Student: The target is a DUF4157 domain-containing protein: MKIVQNKLIPPKGFIAITLFGVVFARKELNETSKNHEAIHVKQGNEMLWVFFYLWYCIEWLIRLIQYRDKMLAYYNISFEREAYINQLDDEYLIKRKLFSWIKYL

The starting nanobody, numbered sequentially, is: EVQLVESGGGLVQPGGSLRLSCAASGGTSRINIMGWFRQAPGKEREFVAAIDLGHGITAYADSVKGRFTISADNSKNTAYLQMNSLKPEDTAVYYCAKPAPGGTVDWGQGTLVTVSS

The predicted pose of the binder on its target:
Amino acid sequence: MKIVQNKLIPPKGFIAITLFGVVFARKELNETSKNHEAIHVKQGNEMLWVFFYLWYCIEWLIRLIQYRDKMLAYYNISFEREAYINQLDDEYLIKRKLFSWIKYL
Amino acid sequence: EVQLVESGGGLVQPGGSLRLSCAASGGTSRINIMGWFRQAPGKEREFVAAIDLGHGITAYADSVKGRFTISADNSKNTAYLQMNSLKPEDTAVYYCAKPAPGGTVDWGQGTLVTVSS
């Protein structure tokens, strides 16, 4: 997992974002944040990245209609649900099966 | 700053049960996940379980799956860890943890669980 520390990406309010297998961070990431972004790398790789972003955007729009709040929509995207609930588990990536994000729909 | 208060620790015989509670107070966050870790003497702190209080999604370490159940009362901002079929190797200080939006983790003070015959 490649981490690029910078001051521009992601937008303020977020510490890191994963783009095409590269993690862009505003600060040095702690182990929880590294694990969170590593889960997104697994999701993106198995979905060939294009389909990951397509589904991400579609689901965000669906959740936005459901919750009527941009941040609640974000936190309730299946990819984000998987990442947030498992980011504390340092053994999760070893045991993660392909397409585990589907369980978080 | 979120404050986390654990309770429910104590001494119990092998095969027994305990229920731990972790109440969160202070600030409200749209990320509402609480987790449990434990640290046995001479060992590193290890993940036990986590729950999303908003929609009840859970995660467990393999060592406790089937024996421990994490649950939550979202109206009280409280997570519960029901520990059944306790073994001496479950003896540890149990810590509540809550991830913060800034990428840090808030920790409780810990509650001691001793499983001994």

Every structure and outcome here is computed, not measured.

Binder Ile31, in CDR1, rests against target Tyr75 and Tyr84. Is Ile31Phe likely to reinforce the interaction?

Tutor: No, it is predicted to undermine it. This candidate has no reliably modelled pose, so contacts cannot explain why.

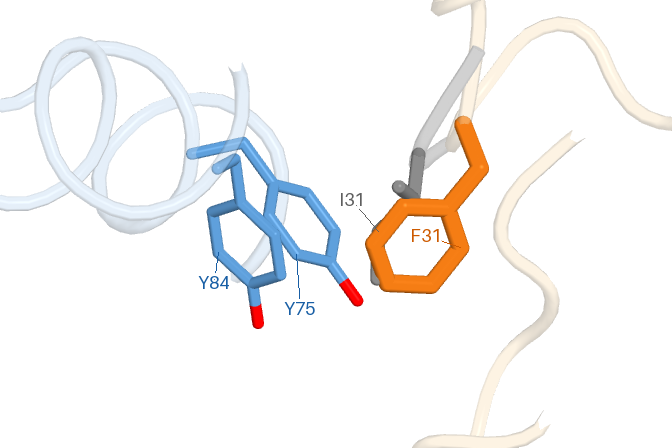
Ile31Phe beside target Tyr75 and Tyr84, with the old side chain gray, the new one orange and target residues blue. Dashes in these pictures mark polar contacts in a single prediction; the text counts only contacts that most of the models share.

Student: In CDR3, Gly103 makes a backbone hydrogen bond with target Asn30. How does Gly103Ile affect binding strength?

Tutor: Predicted strength decreases. Isoleucine bonds to target Ser33 instead and touches His36, while binder Ile57 loses target Arg81 and Ile85. The added bulk may shift the binder.

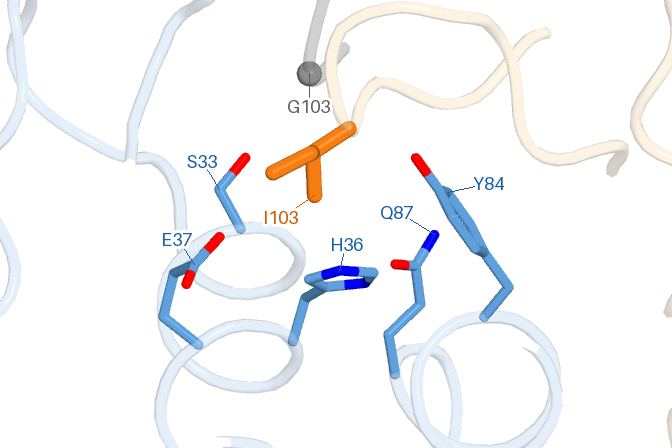
Gly103Ile with target Ser33 and His36.

Student: Thr58, in CDR2, grazes target Ile85. True or false: Thr58Ile would outperform the parent, the best design so far.

Tutor: False, it is expected to underperform. Isoleucine also just grazes Ile85, leaving the loss unexplained.

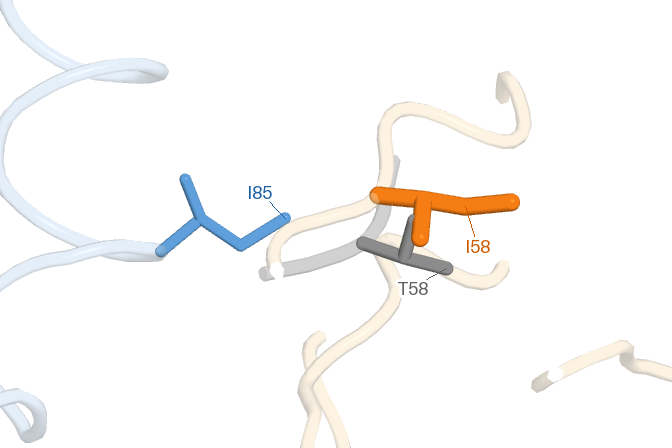
Thr58Ile near target Ile85.

Student: His55, in CDR2, lies against target Asn76 and hydrogen-bonds to it. Is His55Asn likely to reinforce binding?

Tutor: Yes, the predicted gain is large, and this becomes the parent. Asparagine keeps the bond without the packing, so a smaller polar group may fit more comfortably.

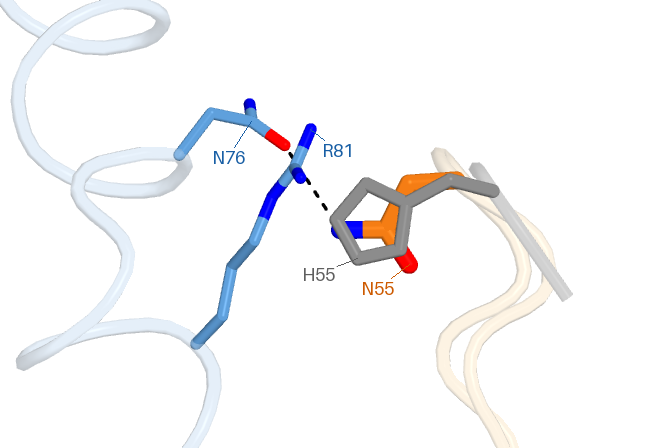
His55Asn with target Asn76 and Arg81.

Student: Gly102, in CDR3, skims target Ile15, Lys27, Asn30 and Ser33. What does Gly102Asp do?

Tutor: Computed binding strengthens, and the substitution is kept. Aspartate only brushes Ile15, Asn30 and Ser33. It may suit the largely polar surroundings, though no new contact explains the gain.

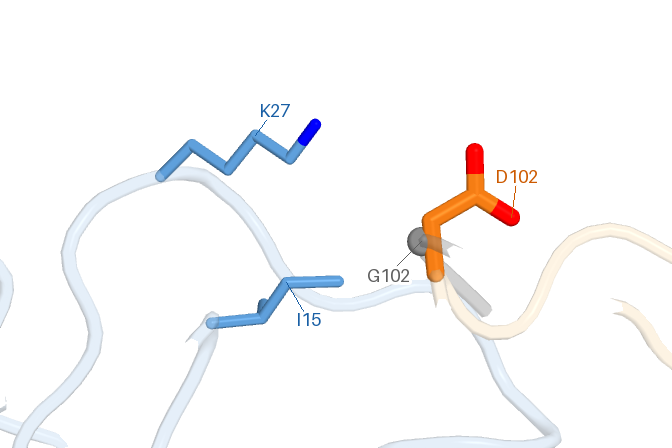
Gly102Asp near target Ile15 and Lys27.

Student: Ile31 meets target Tyr75 and Tyr84, while CDR3's Val105 lightly touches target Thr32 and Leu88. Would Ile31Phe with Val105Leu outperform the parent?

Tutor: It is predicted to, and both carry forward. Phe31 keeps both tyrosines, and Leu105 settles against Leu88. Binder Ala59 gains target Ile85, and binder Asp102 gains a backbone hydrogen bond with target Ser33. Leucine's longer reach may help, but neither substitution can be credited alone.

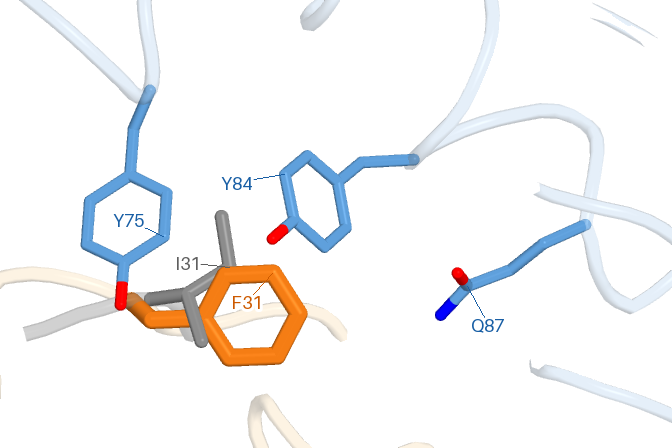
Ile31Phe with target Tyr75, Tyr84 and Gln87.

Student: Ile33, in CDR1, leans on target Tyr84. Is Ile33Tyr likely to reinforce the interaction?

Tutor: No, predicted binding is about the same, so the parent stays. Tyrosine retains Tyr84 and adds target Ile85, apparently without benefit.

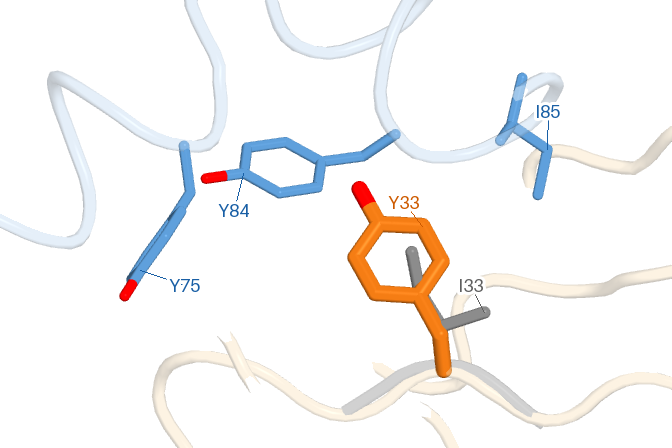
Ile33Tyr with target Tyr84 and Ile85.

Student: Ile33 contacts target Tyr84, and Asp102 now touches target Ile15, with backbone hydrogen bonds to Asn30 and Ser33. What is the impact of Ile33Leu plus Asp102Val?

Tutor: Modelled binding weakens sharply. Leu33 trades Tyr84 for target Ile85 and Gln87, and Val102 loses both bonds. Binder Phe31 also leaves Tyr84. Either substitution could be responsible.

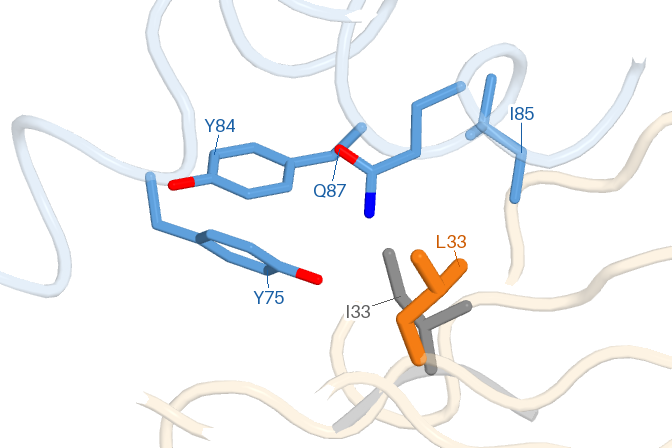
Ile33Leu with target Tyr84, Ile85 and Gln87.

Student: Phe31 sits against target Tyr75 and Tyr84. True or false: Phe31Leu would beat the parent.

Tutor: False, they are predicted to tie, and Phe31 stays. Leucine reaches both tyrosines, suggesting that hydrophobic contact here needs no aromatic ring.

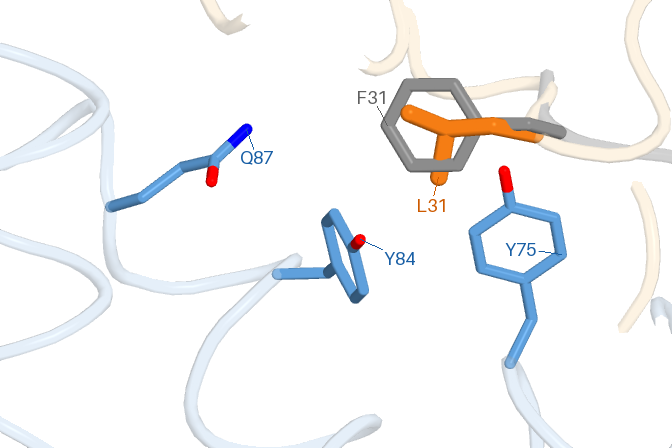
Phe31Leu with target Tyr75 and Tyr84.

Student: Ala50, in CDR2, scarcely reaches target Ile85 and Leu88. Is Ala50Val likely to reinforce binding?

Tutor: No, it is predicted to undermine it badly. Valine presses on Ile85, but binder Ala59 loses that residue, Phe31 loses target Tyr84, and Tyr60 loses its backbone bond with target Lys95. The branched side chain may wedge the surfaces apart.

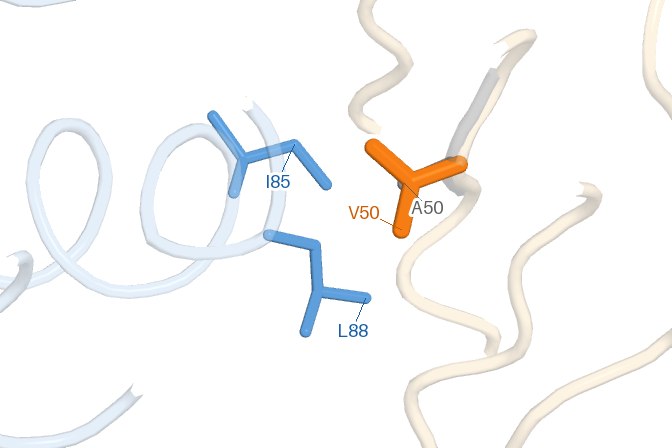
Ala50Val with target Ile85 and Leu88.

Student: Asp102 engages target Ile15, Asn30 and Ser33. How does Asp102Leu affect binding strength?

Tutor: Predicted strength decreases. Leucine merely skims target Gly13 and Ile15, and both backbone bonds disappear. A greasy side chain may favor a different loop shape.

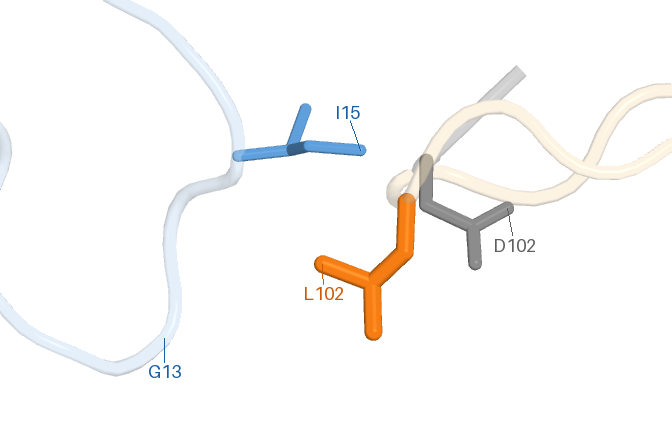
Asp102Leu near target Gly13 and Ile15.

Student: Ile57, in CDR2, nestles against target Arg81, Ile85 and Tyr104. Would Ile57Phe outperform the parent?

Tutor: No, a tie is expected, so Ile57 remains. Phenylalanine keeps Arg81 and Tyr104, and its broader surface perhaps offsets losing Ile85.

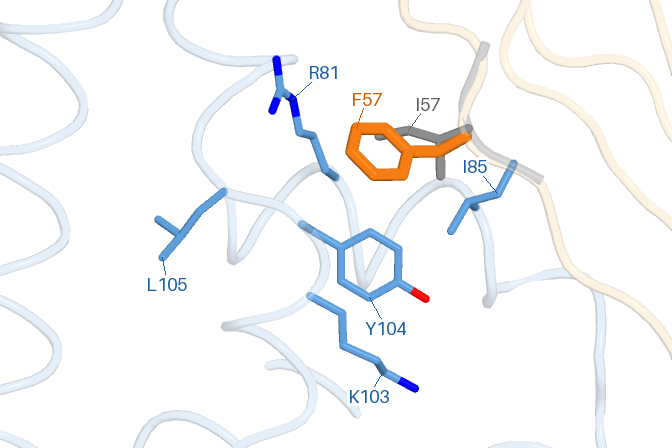
Ile57Phe with target Arg81, Ile85 and Tyr104.

Student: Asp52, in CDR2, has only glancing contact with target Ile85. Is Asp52Asn likely to reinforce the interaction?

Tutor: No, computed binding is far weaker. The binder adopts a different pose, with Asn52 hydrogen-bonding to target Asp69 and touching Leu72. The two side chains are similar in size, so the negative charge may help set the original orientation.

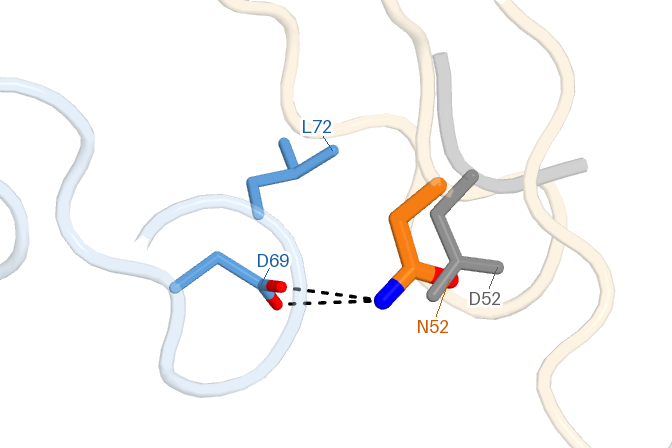
Asp52Asn with target Asp69 and Leu72, the old binder laid onto the new pose.

Student: In CDR3, Pro99 rests on target Leu88, and Pro101 brushes target Tyr75 and Tyr84. What do Pro99Gly and Pro101Ser do together?

Tutor: Predicted binding decreases. Gly99 has no stable contact, while Ser101 still brushes the tyrosines. Lost packing or a floppier loop could be the cause, and the substitutions' effects cannot be separated.

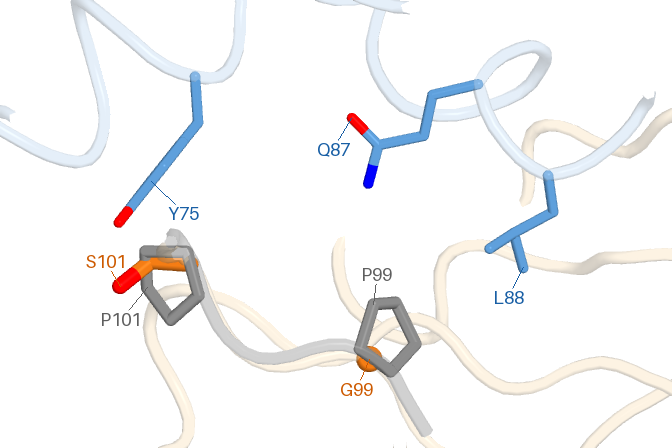
Pro99Gly and Pro101Ser with target Tyr75, Gln87 and Leu88.

Student: Ile57 meets target Arg81, Ile85 and Tyr104, and Gly103 bonds to target Asn30. True or false: Ile57Tyr with Gly103Pro would outperform the parent.

Tutor: False, it is predicted to fall far behind. Tyr57 keeps all three partners, but Pro103 holds none, and binder Asn55 loses its bond to target Asn76. Proline lacks a backbone NH and may distort the loop, though tyrosine could contribute too.

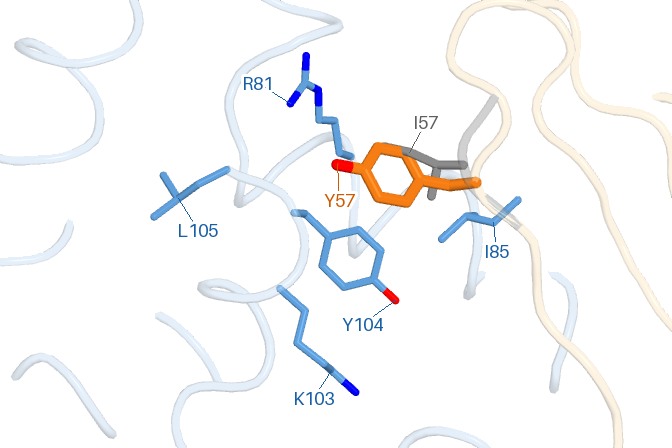
Ile57Tyr with target Arg81, Ile85 and Tyr104.

Student: Given Gly103's backbone bond with target Asn30, is Gly103Glu likely to reinforce binding?

Tutor: No, it is expected to undermine it. Glutamate keeps that bond, adds one to target Ser33 and touches Ile15, but binder Asp102 loses Ile15 and Asn30. The new contacts seem to come at its neighbor's expense.

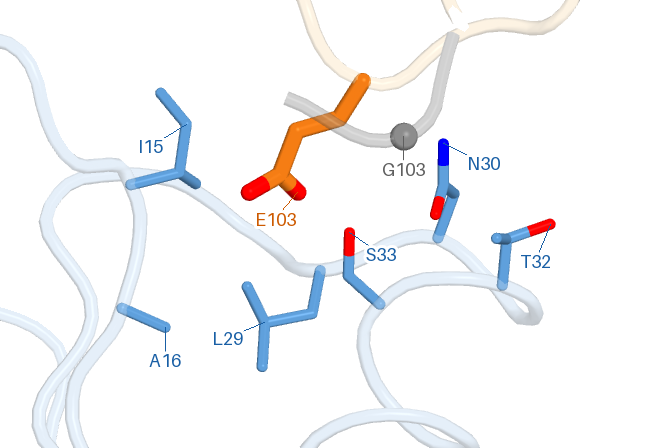
Gly103Glu with target Ile15, Asn30 and Ser33.

Student: CDR2's Ile51 grazes target Ile85, and Gly103 bonds to target Asn30. What is the impact of Ile51Leu plus Gly103Leu?

Tutor: Modelled binding weakens. Leu51 still only grazes Ile85. Leu103 keeps the bond and meets target Thr32 and Ser33, but binder Asp102 loses target Ile15 and Ser33. Crowding at 103 would fit the other candidates, although Leu51 may share the blame.

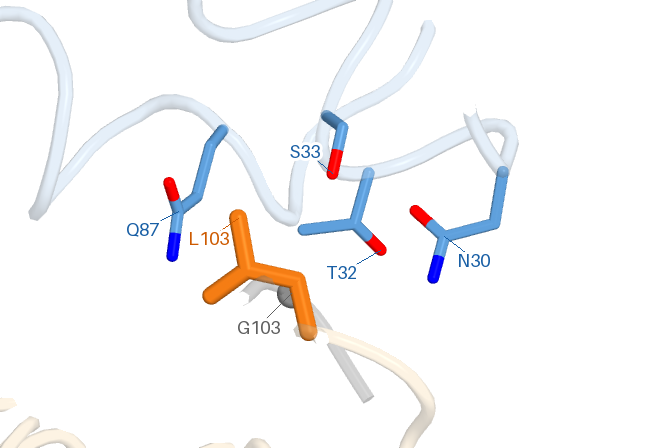
Gly103Leu with target Asn30, Thr32 and Ser33.

Student: Ile33 leans on target Tyr84. Would Ile33Leu alone outperform the parent?

Tutor: No, it is predicted to do far worse. Leucine turns to target Ile85, Gln87 and Leu88. Binder positions 31 and 33 both lose Tyr84, and Pro99 loses Leu88. Tyrosine at 33 keeps Tyr84 and ties, so that contact probably matters.

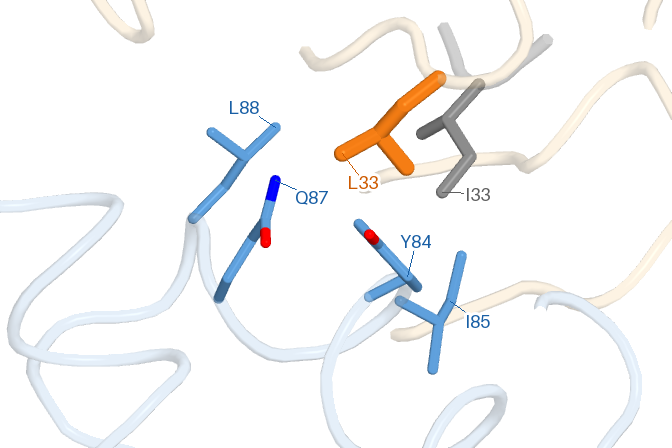
Ile33Leu with target Tyr84, Ile85, Gln87 and Leu88.

Student: Asp102 touches target Ile15 and makes backbone bonds with Asn30 and Ser33. Is Asp102Asn likely to reinforce the interaction?

Tutor: No, predicted binding is essentially unchanged, and Asp102 stays. Asparagine preserves all three contacts, suggesting that shape and polarity matter more than charge.

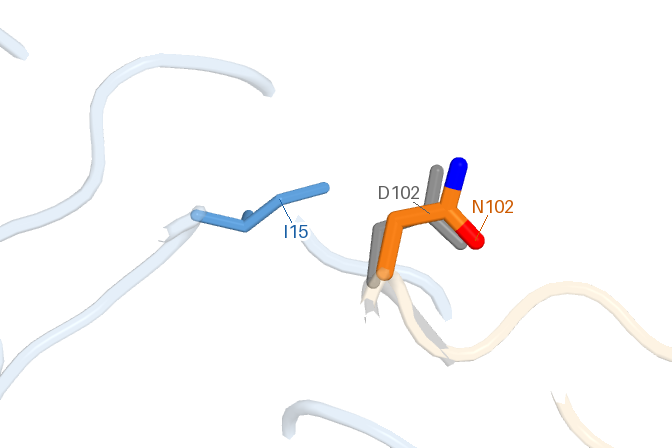
Asp102Asn beside target Ile15.

Student: Which design is best overall?

Tutor: The one carrying Ile31Phe, His55Asn, Gly102Asp and Val105Leu. It has a confidently modelled interface and is predicted to bind far better than the start: EVQLVESGGGLVQPGGSLRLSCAASGGTSRFNIMGWFRQAPGKEREFVAAIDLGNGITAYADSVKGRFTISADNSKNTAYLQMNSLKPEDTAVYYCAKPAPDGTLDWGQGTLVTVSS

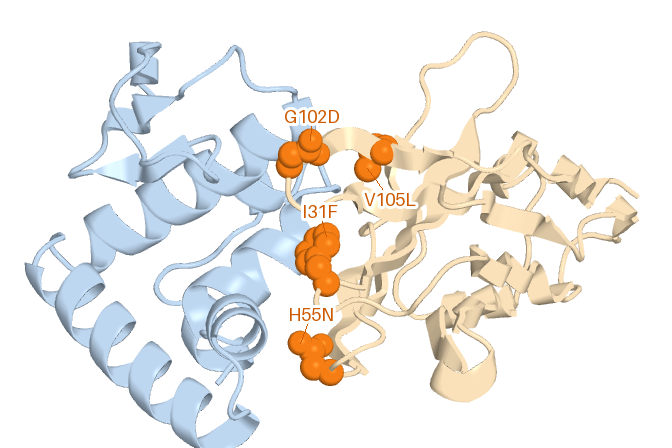
The final complex, with the target pale blue, the binder pale orange and the substituted side chains as orange spheres.

Student: What does this target want from a binder?

Tutor: The predictions favor hydrophobic cover over its helical residues. That means phenylalanine or leucine at binder position 31 against target Tyr75 and Tyr84, isoleucine or tyrosine at 33 against Tyr84, and isoleucine or phenylalanine at 57 against Arg81 and Tyr104. Binder Phe37, Phe47, Pro99 and Leu105 gather around target Leu88.

They also favor compact polar residues: asparagine at 55 for target Asn76, and aspartate or asparagine at 102 near target Asn30 and Ser33. Binder Arg30 and Asp62 form salt bridges with target Asp69 and Lys95, though no candidate tests them.

They disfavor enlarging binder Ala50 or Gly103, neutralizing Asp52, placing leucine at 33 or 102 or isoleucine at 58, and removing both CDR3 prolines. A new contact seldom pays when it displaces existing ones.